# A nanobody against a putative E. coli chaperone

A lone tryptophan sits in a loop at one edge of this binding site, beside helices that display a mix of aromatic, aliphatic and charged side chains. The target is a putative chaperone protein from Escherichia coli, possibly a single domain of it, and the binder is a nanobody. All structures and binding effects here are predictions, not measurements.

Target sequence: MGQGDAMYELGKYYLTNNDDPENNAEAIQWLTGAAQRGRIEAIFLLAEMYLYGTKDIAKDENHALHWYEKATRLGSTEAQHQTAAMYAQGTGTKIDNKQAWMWLTIAGNNNPWIEKDALRCLMSEQDIQDAEQTAANCKRLLRI

Starting nanobody: EVQLVESGGGLVQAGGSLRLSCVASGINANLLPAAWYRQPPGNERDWVATIGKFYTEYADSVKGRFTVSRDNAKNTLYLQMNSLEPEDTATYYCWDLKTQIWGQGTLVTVSS

In silico complex, binder last:
């Protein structure tokens, strides 16, 4: 079991054994460590916790986007779709149709929350060309 | 107020199948991410399965036999349990991340 895997298991343990108020802080500390080491499930769990909030964690959509972007750069198609939707909708960020288009291009057009054709209506042709170039560069550099 | 109610437990012969349900009621429980845990008689609560928006995970002891799933429209979490063994005997609990609340459990007994 890798170090990130052990951290993730500890994070889950503290999340579900929350009789002690200090366990929530422990959970986040361990989950954050696992997420920093690229354990994708820890990244998604933290992202969801910040996106919706929990009883002990205030909603913070910007922080959620930070974690979704990490999963996106690691090649997760699902995270790429989520990140694109967040940029298109202004969730945790200022609306950025070029970023949204870029990640939709990398992930594919079957996004469950936004349509690429609808996004095109909000973008200039230059914006689309810039986003397409950025997508191509990103795929090559990140090997995704 | 948020409540998680498990159902579908009961007595089943070894090799049989059972489907557990967990229904969330209340404004903020969304069962995504959510998890199934089980507590064998006289033992600690053990993790069984987790379902997130983009992933599922299973304990080694149940991989290939159990499947976690979710029905968004019904706000319901499921655990399909196949090829049951006596060692699967336990009270099964669901847990919702957003509310961090446990259900009250449903007993599964697997006989020889």
């Amino acid at each position: 079991m890798g170090q990130g895997d052990a951290m993730y298991e500890l994070g889950k343990y503290y999340l579900t054994n929350n009789d002690d108020p200090e366990n929530n802080a422990e959970a986040i500390q361990w989950l954050t460590g696992a997420a920093q080491r690229g354990r994708i499930e820890a990244i998604f769990l933290l992202a969801e916790m910040y996106l919706y909030g929990t009883k002990d964690i205030a909603k913070d959509e910007n922080h959620a986007l930070h974690w979704y972007e990490k999963a996106t750069r690691l090649g997760s198609t699902e995270a790429q779709h989520q990140t694109a939707a967040m940029y298109a909708q202004g969730t945790g960020t200022k609306i950025d149709n070029k970023q949204a288009w870029m990640w939709l291009t990398i992930a594919g057009n079957n996004n469950p929350w936004i349509e690429k054709d609808a996004l095109r209506c909000l973008m200039s042709e230059q914006d689309i060309q810039d986003a397409e170039q950025t997508a191509a560069n990103c795929k090559r550099l990140l090997r995704i | 107020e948020v409540q998680l109610v498990e159902s579908g437990g009961g007595l089943v012969q070894a090799g049989g199948s059972l489907r557990l349900s967990c229904v969330a009621s209340g404004i903020n429980a969304n069962l995504l991410p959510a998890a199934w845990y089980r507590q064998p008689p006289g033992n600690e609560r053990d993790w069984v399965a987790t379902i997130g928006k983009f992933y599922t995970e299973y304990a080694d002891s149940v991989k290939g036999r159990f499947t976690v799933s979710r029905d968004n429209a019904k706000n319901t979490l499921y655990l399909q349990m196949n090829s049951l063994e006596p060692e699967d005997t336990a009270t099964y609990y669901c847990w919702d991340l957003k509310t961090q609340i446990w259900g009250q459990g449903t007993l599964v007994t697997v006989s020889s």

Numbering runs sequentially along each chain, not by an antibody scheme. At the start, the binder's CDR2 reaches the tryptophan, target W113, through K53 and F54, while CDR3 lies against target L15, L45 and M49. Each mutant is built on, and compared with, the best design so far, called the reference. All swaps are in the binder.

## W95→N

The bottom line on W95→N is poorer predicted binding. In CDR3, W95 rests against target L15 and T16, and with asparagine the complex cannot be modelled reliably. A small polar amide probably cannot replace the ring's broad nonpolar surface.

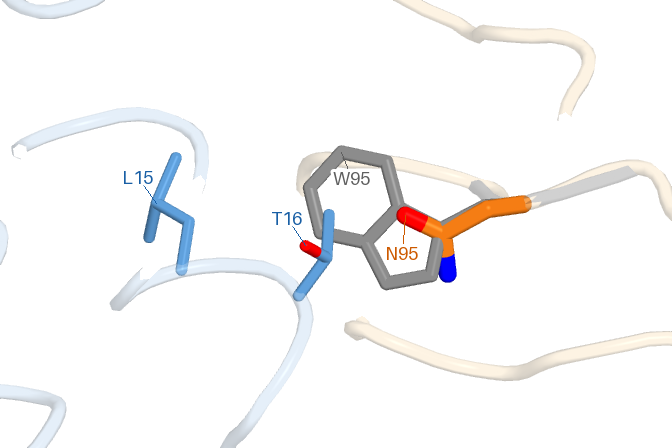
W95→N near target L15 and T16, with the old side chain gray, the new one orange and target residues blue. Here and below, any dashes link polar atoms that lie close in one sampled model; the text follows the consensus of the predictions, so the two can differ.

## Y55→D and W95→Y

My read on Y55→D with W95→Y is a large predicted loss in affinity. Y55 in CDR2 lies against target E41 and F44, and W95 covers target L15 and T16. The mutant has no dependable pose. Aspartate may be repelled by E41, and tyrosine offers less surface than tryptophan, but the effects cannot be separated.

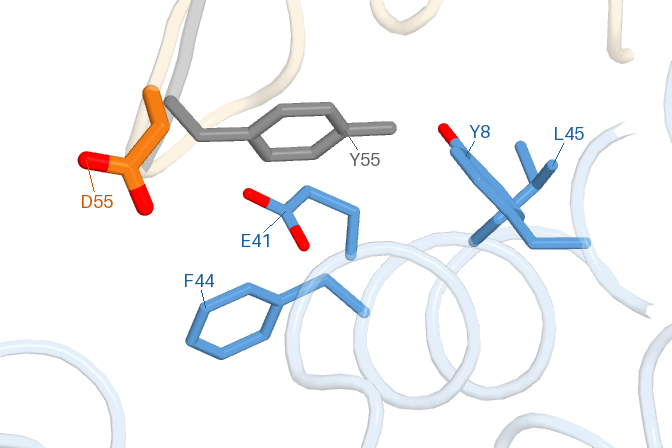
Y55→D laid onto the earlier pose, with target Y8, E41, F44 and L45.

## E57→Y

With E57→Y, computed binding increases. E57 in CDR2 hydrogen-bonds to target Y8 and forms salt bridges with target K12 and R39, but sits near the like charge of target E41. Tyrosine instead meets target F44 and E78, and the pose shifts. Binder P33 moves from target E48 to Y52, and binder D46 pairs with target K12 while nearing target E9. Binder Y37 leaves target T16, and binder K53 loses its hydrogen bond to target Q82.

The gain may therefore reflect the whole rearrangement. This mutant becomes the reference.

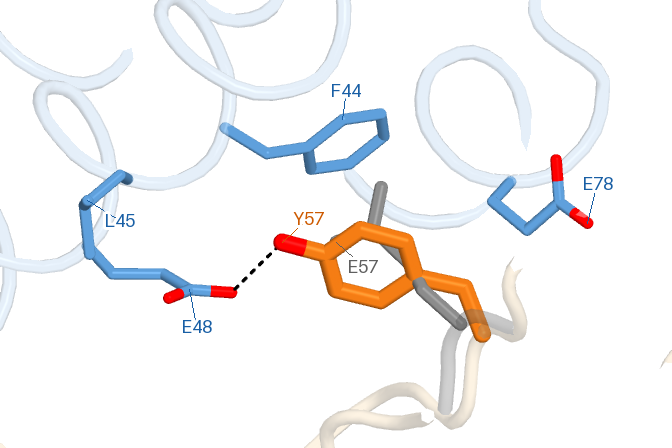
E57→Y with the old binder laid onto the new pose, beside target F44, L45, E48 and E78.

## P33→R and Y57→S

Together, P33→R and Y57→S are predicted to make the nanobody bind far worse. P33 in CDR1 touches target Y52, and Y57 meets target F44 and E78. No reliable pose emerges. Arginine may crowd the interface, or serine may leave too little contact.

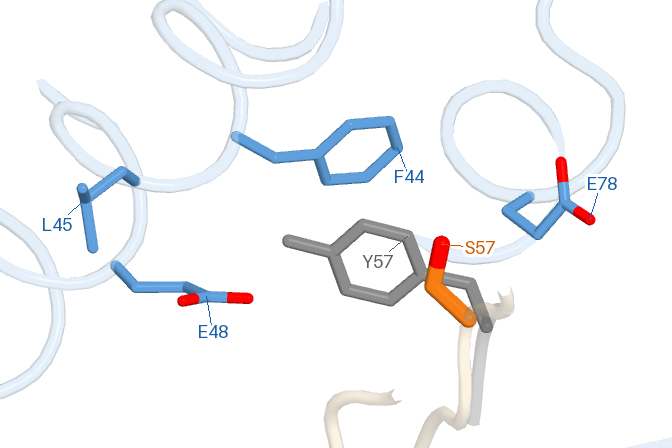
Y57→S laid onto the earlier pose, with target F44, L45, E48 and E78.

## P33→N and F54→I

In modelled binding, the mutant with P33→N and F54→I is severely impaired. In the reference, P33 touches target Y52, while F54 lies against target Q82, A85, Q89 and W113, with a backbone hydrogen bond to W113. Both rings are gone in the mutant, and its placement is uncertain.

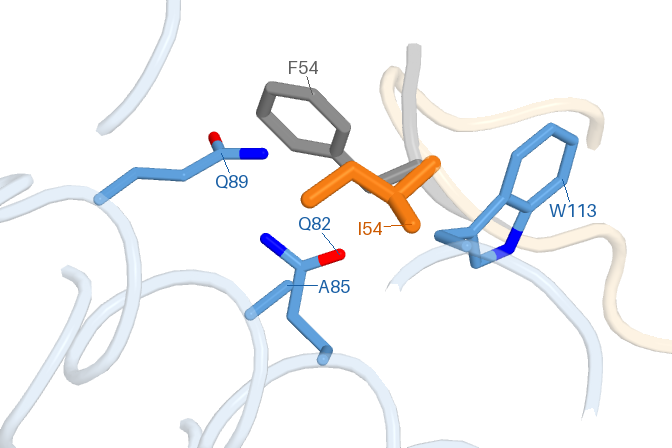
F54→I laid onto the earlier pose, with target Q82, A85, Q89 and W113.

## F54→I

In silico, F54→I alone should sharply lower affinity. Again there is no trustworthy pose, so this swap is enough to undo the current reference. In this arrangement, the surface by target W113 and Q82 may suit a flat ring better than a shorter, branched side chain.

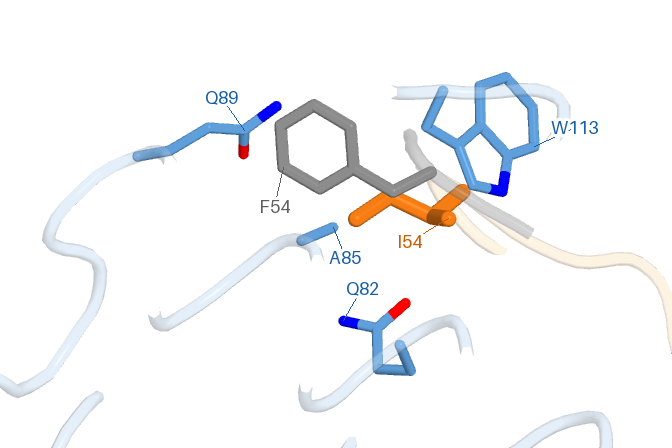
F54→I with target Q82, A85, Q89 and W113.

## F54→Y, Y55→T and Y57→K

For F54→Y, Y55→T and Y57→K, the bottom line is much poorer predicted binding. In the reference, F54 meets target W113, Y55 hydrogen-bonds to target E48 and touches Q82, and Y57 meets target F44 and E78. The mutant cannot be placed reliably. Losing aromatic surface at 55 and 57 is a plausible cause, though no swap is isolated.

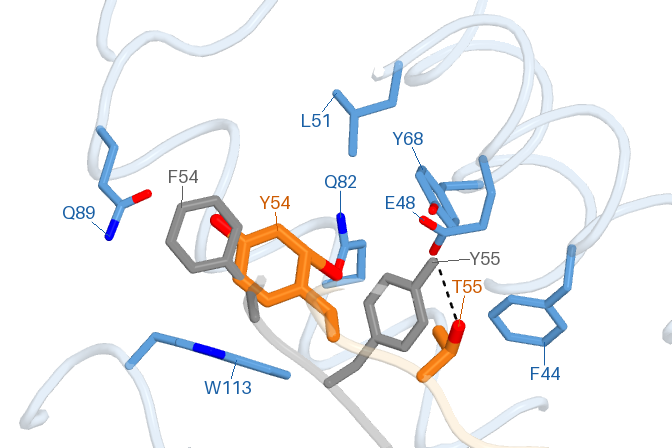
F54→Y and Y55→T with target F44, E48, L51, Y68, Q82, Q89 and W113.

## L97→Y

I read L97→Y as a large loss in expected affinity. L97 in CDR3 nestles against target E48, M49 and T54, whereas tyrosine yields no convincing complex. Its longer, rigid ring may not fit a space that suits leucine.

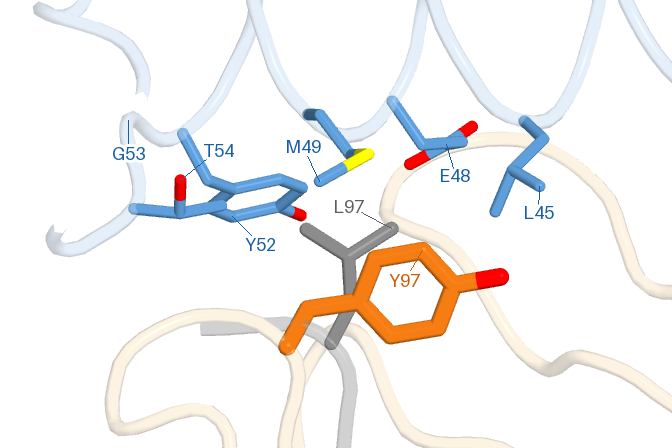
L97→Y with target L45, E48, M49, Y52, G53 and T54.

## Y57→D

Computed binding decreases steeply with Y57→D. The residue leaves target F44 and E78 to hydrogen-bond with target Y8 and form a salt bridge with R39, close to the like charge of E41. The pose shifts, returning binder P33 to target E48 and binder Y37 to target T16, while binder D46 loses its salt bridge to target K12.

These contacts resemble those of the starting glutamate and do not explain the size of the loss.

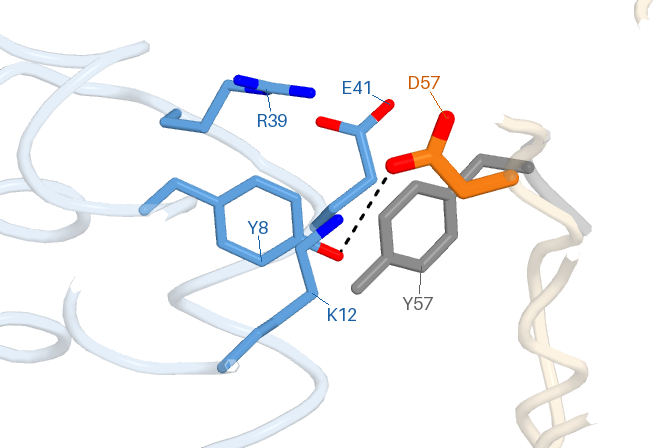
Y57→D with the old binder laid onto the new pose, beside target Y8, K12, R39 and E41.

## P33→N, Y57→V and L97→M

The swaps P33→N, Y57→V and L97→M are expected to leave the nanobody binding far worse. They alter the residues facing target Y52, F44 and M49, respectively, and the modelling settles on no clear pose. With all three CDRs changed, the cause cannot be assigned.

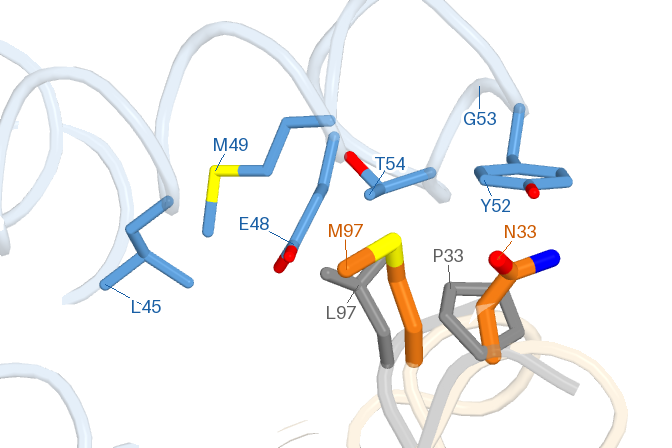
L97→M and P33→N laid onto the earlier pose, with target L45, E48, M49, Y52, G53 and T54.

## P33→N, F54→I and Y57→E

In modelled binding, the mutant with P33→N, F54→I and Y57→E is greatly improved. The pose shifts. Position 33 trades contact with target Y52 for a hydrogen bond to target E48. I54 gives up target A85 and Q89 and sits among F44, Y68, E78, Q82 and W113. The restored E57 leaves target F44 and E78 to bond again with Y8 and R39, still near E41.

Elsewhere, binder L32 meets target Y52, binder Y37 regains T16, and the backbone of binder K53 bonds to E48. Binder D46 and W47 lose their contacts with target K12 and E41, respectively.

Recall that N33 and I54 fare badly alongside Y57. Only position 57 differs here, so context matters: glutamate probably supports a pose in which isoleucine fits. All three swaps carry into the new reference.

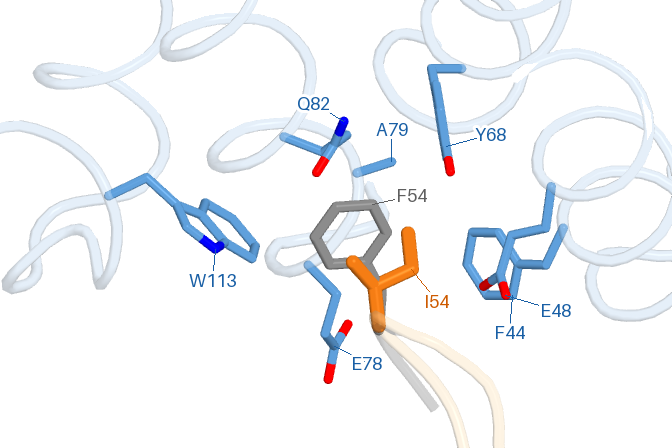
F54→I with the old binder laid onto the new pose, beside target F44, E48, Y68, E78, A79, Q82 and W113.

## K98→S

In silico, K98→S should greatly lower affinity. K98 in CDR3 makes a backbone-to-backbone hydrogen bond with target K55, and the mutant lacks a reliable pose. Serine could in principle make the same bond, so that contact does not explain the result.

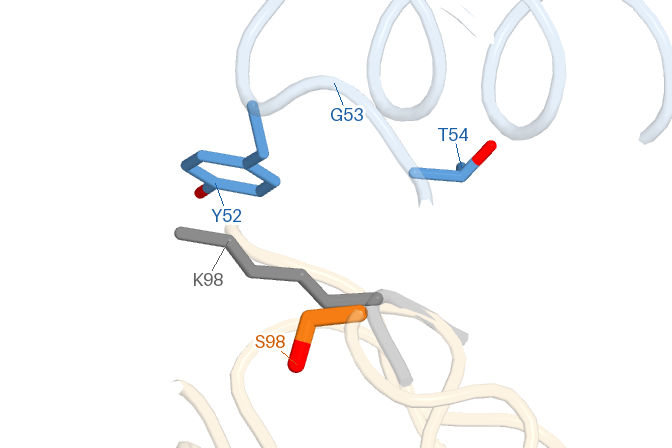
K98→S laid onto the earlier pose, with target Y52, G53 and T54.

## L32→M and K98→Q

The bottom line on L32→M with K98→Q is improved predicted binding. M32 in CDR1 touches target Y52, as leucine does. Q98 keeps the backbone bond to target K55 and adds a hydrogen bond to the backbone of Y52. The backbone of binder I54 also gains a bond to target E48.

Position 98 may prefer a long polar side chain, which would fit lysine, serine and glutamine, but neither swap can claim the gain alone. Both enter the reference.

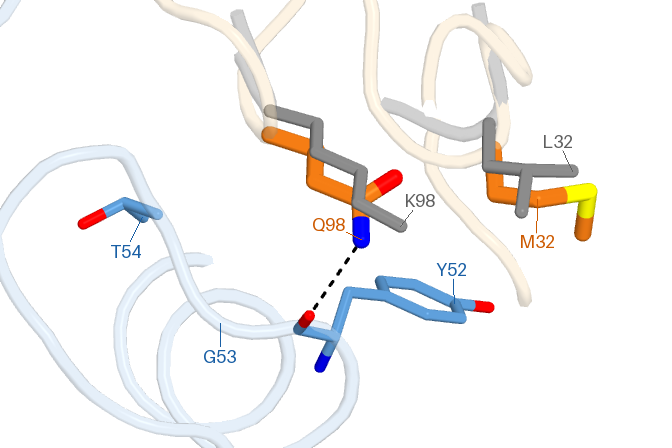
K98→Q and L32→M with target Y52, G53 and T54.

## I54→D

My read on I54→D is a steep fall in predicted affinity. I54 is surrounded by target F44, Y68, E78, A79, Q82 and W113, and aspartate gives no dependable pose. Burying a negative charge among aromatic rings, next to E78, is probably costly.

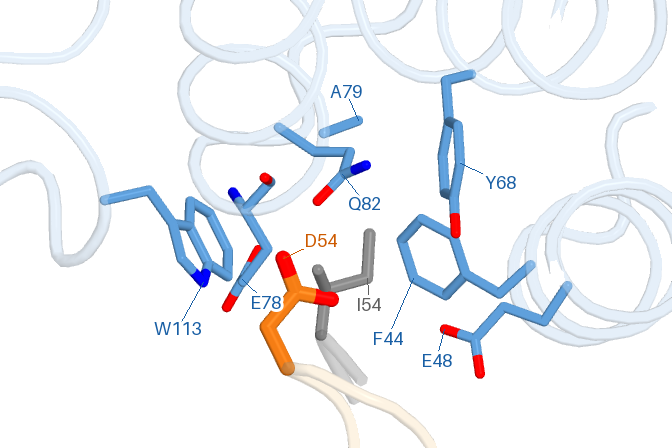
I54→D laid onto the earlier pose, with target F44, E48, Y68, E78, A79, Q82 and W113.

## Y55→S, L97→P and T99→V

With Y55→S, L97→P and T99→V, computed binding decreases sharply. Y55 covers target F44 and E48, L97 fits against target L15, L45, M49 and T54, and T99 only grazes target K55. The mutant cannot be positioned with confidence. Serine removes a ring and proline may distort CDR3, but their shares are unknown.

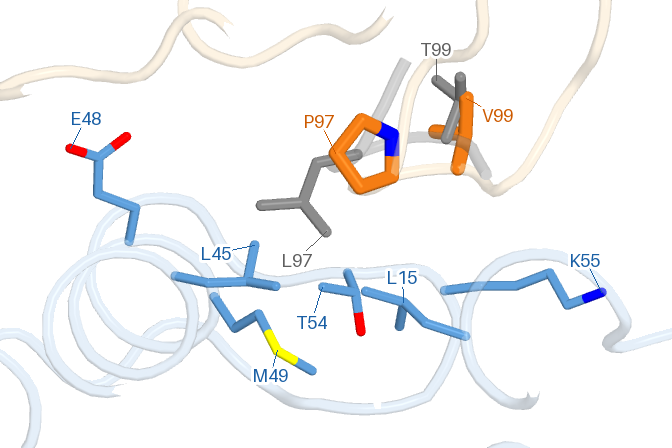
L97→P and T99→V laid onto the earlier pose, with target L15, L45, E48, M49, T54 and K55.

## What the target wants

The best design overall carries L32→M, P33→N, F54→I and K98→Q, with position 57 back at glutamate. It is predicted to bind far better than the start, and its interface is modelled with confidence.

Final nanobody: EVQLVESGGGLVQAGGSLRLSCVASGINANLMNAAWYRQPPGNERDWVATIGKIYTEYADSVKGRFTVSRDNAKNTLYLQMNSLEPEDTATYYCWDLQTQIWGQGTLVTVSS

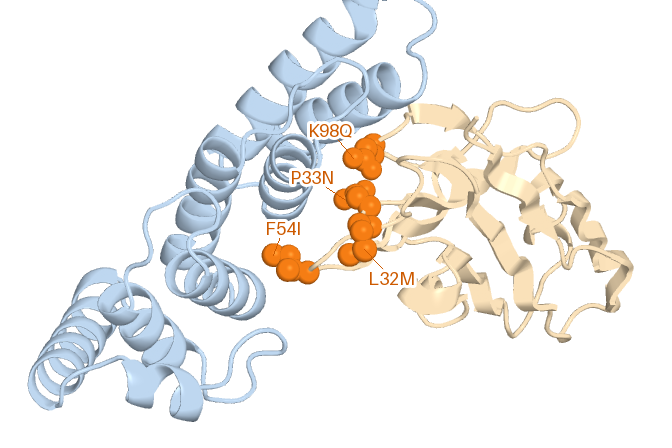
The final complex, with the target pale blue, the binder pale orange and side chains that differ from the start as orange spheres.

The predictions favor a nonpolar core: isoleucine at binder position 54 in the pocket by target F44, Y68 and W113, tyrosine at 55 over F44, tryptophan at 95 against L15 and T16, and leucine at 97 against L45 and M49.

Around that core, they favor binder E57 reaching target Y8 and R39, N33 bonding to target E48, and M32 with Q98 at target Y52. Binder K53, Q100, Y37 and W102 also make contacts, though none is varied here.

They disfavor aspartate at 54 or 57, asparagine at 95, tyrosine at 97 and serine at 98. Positions 33, 54 and 57 are best chosen together, since the same side chain can fare very differently when its neighbours change.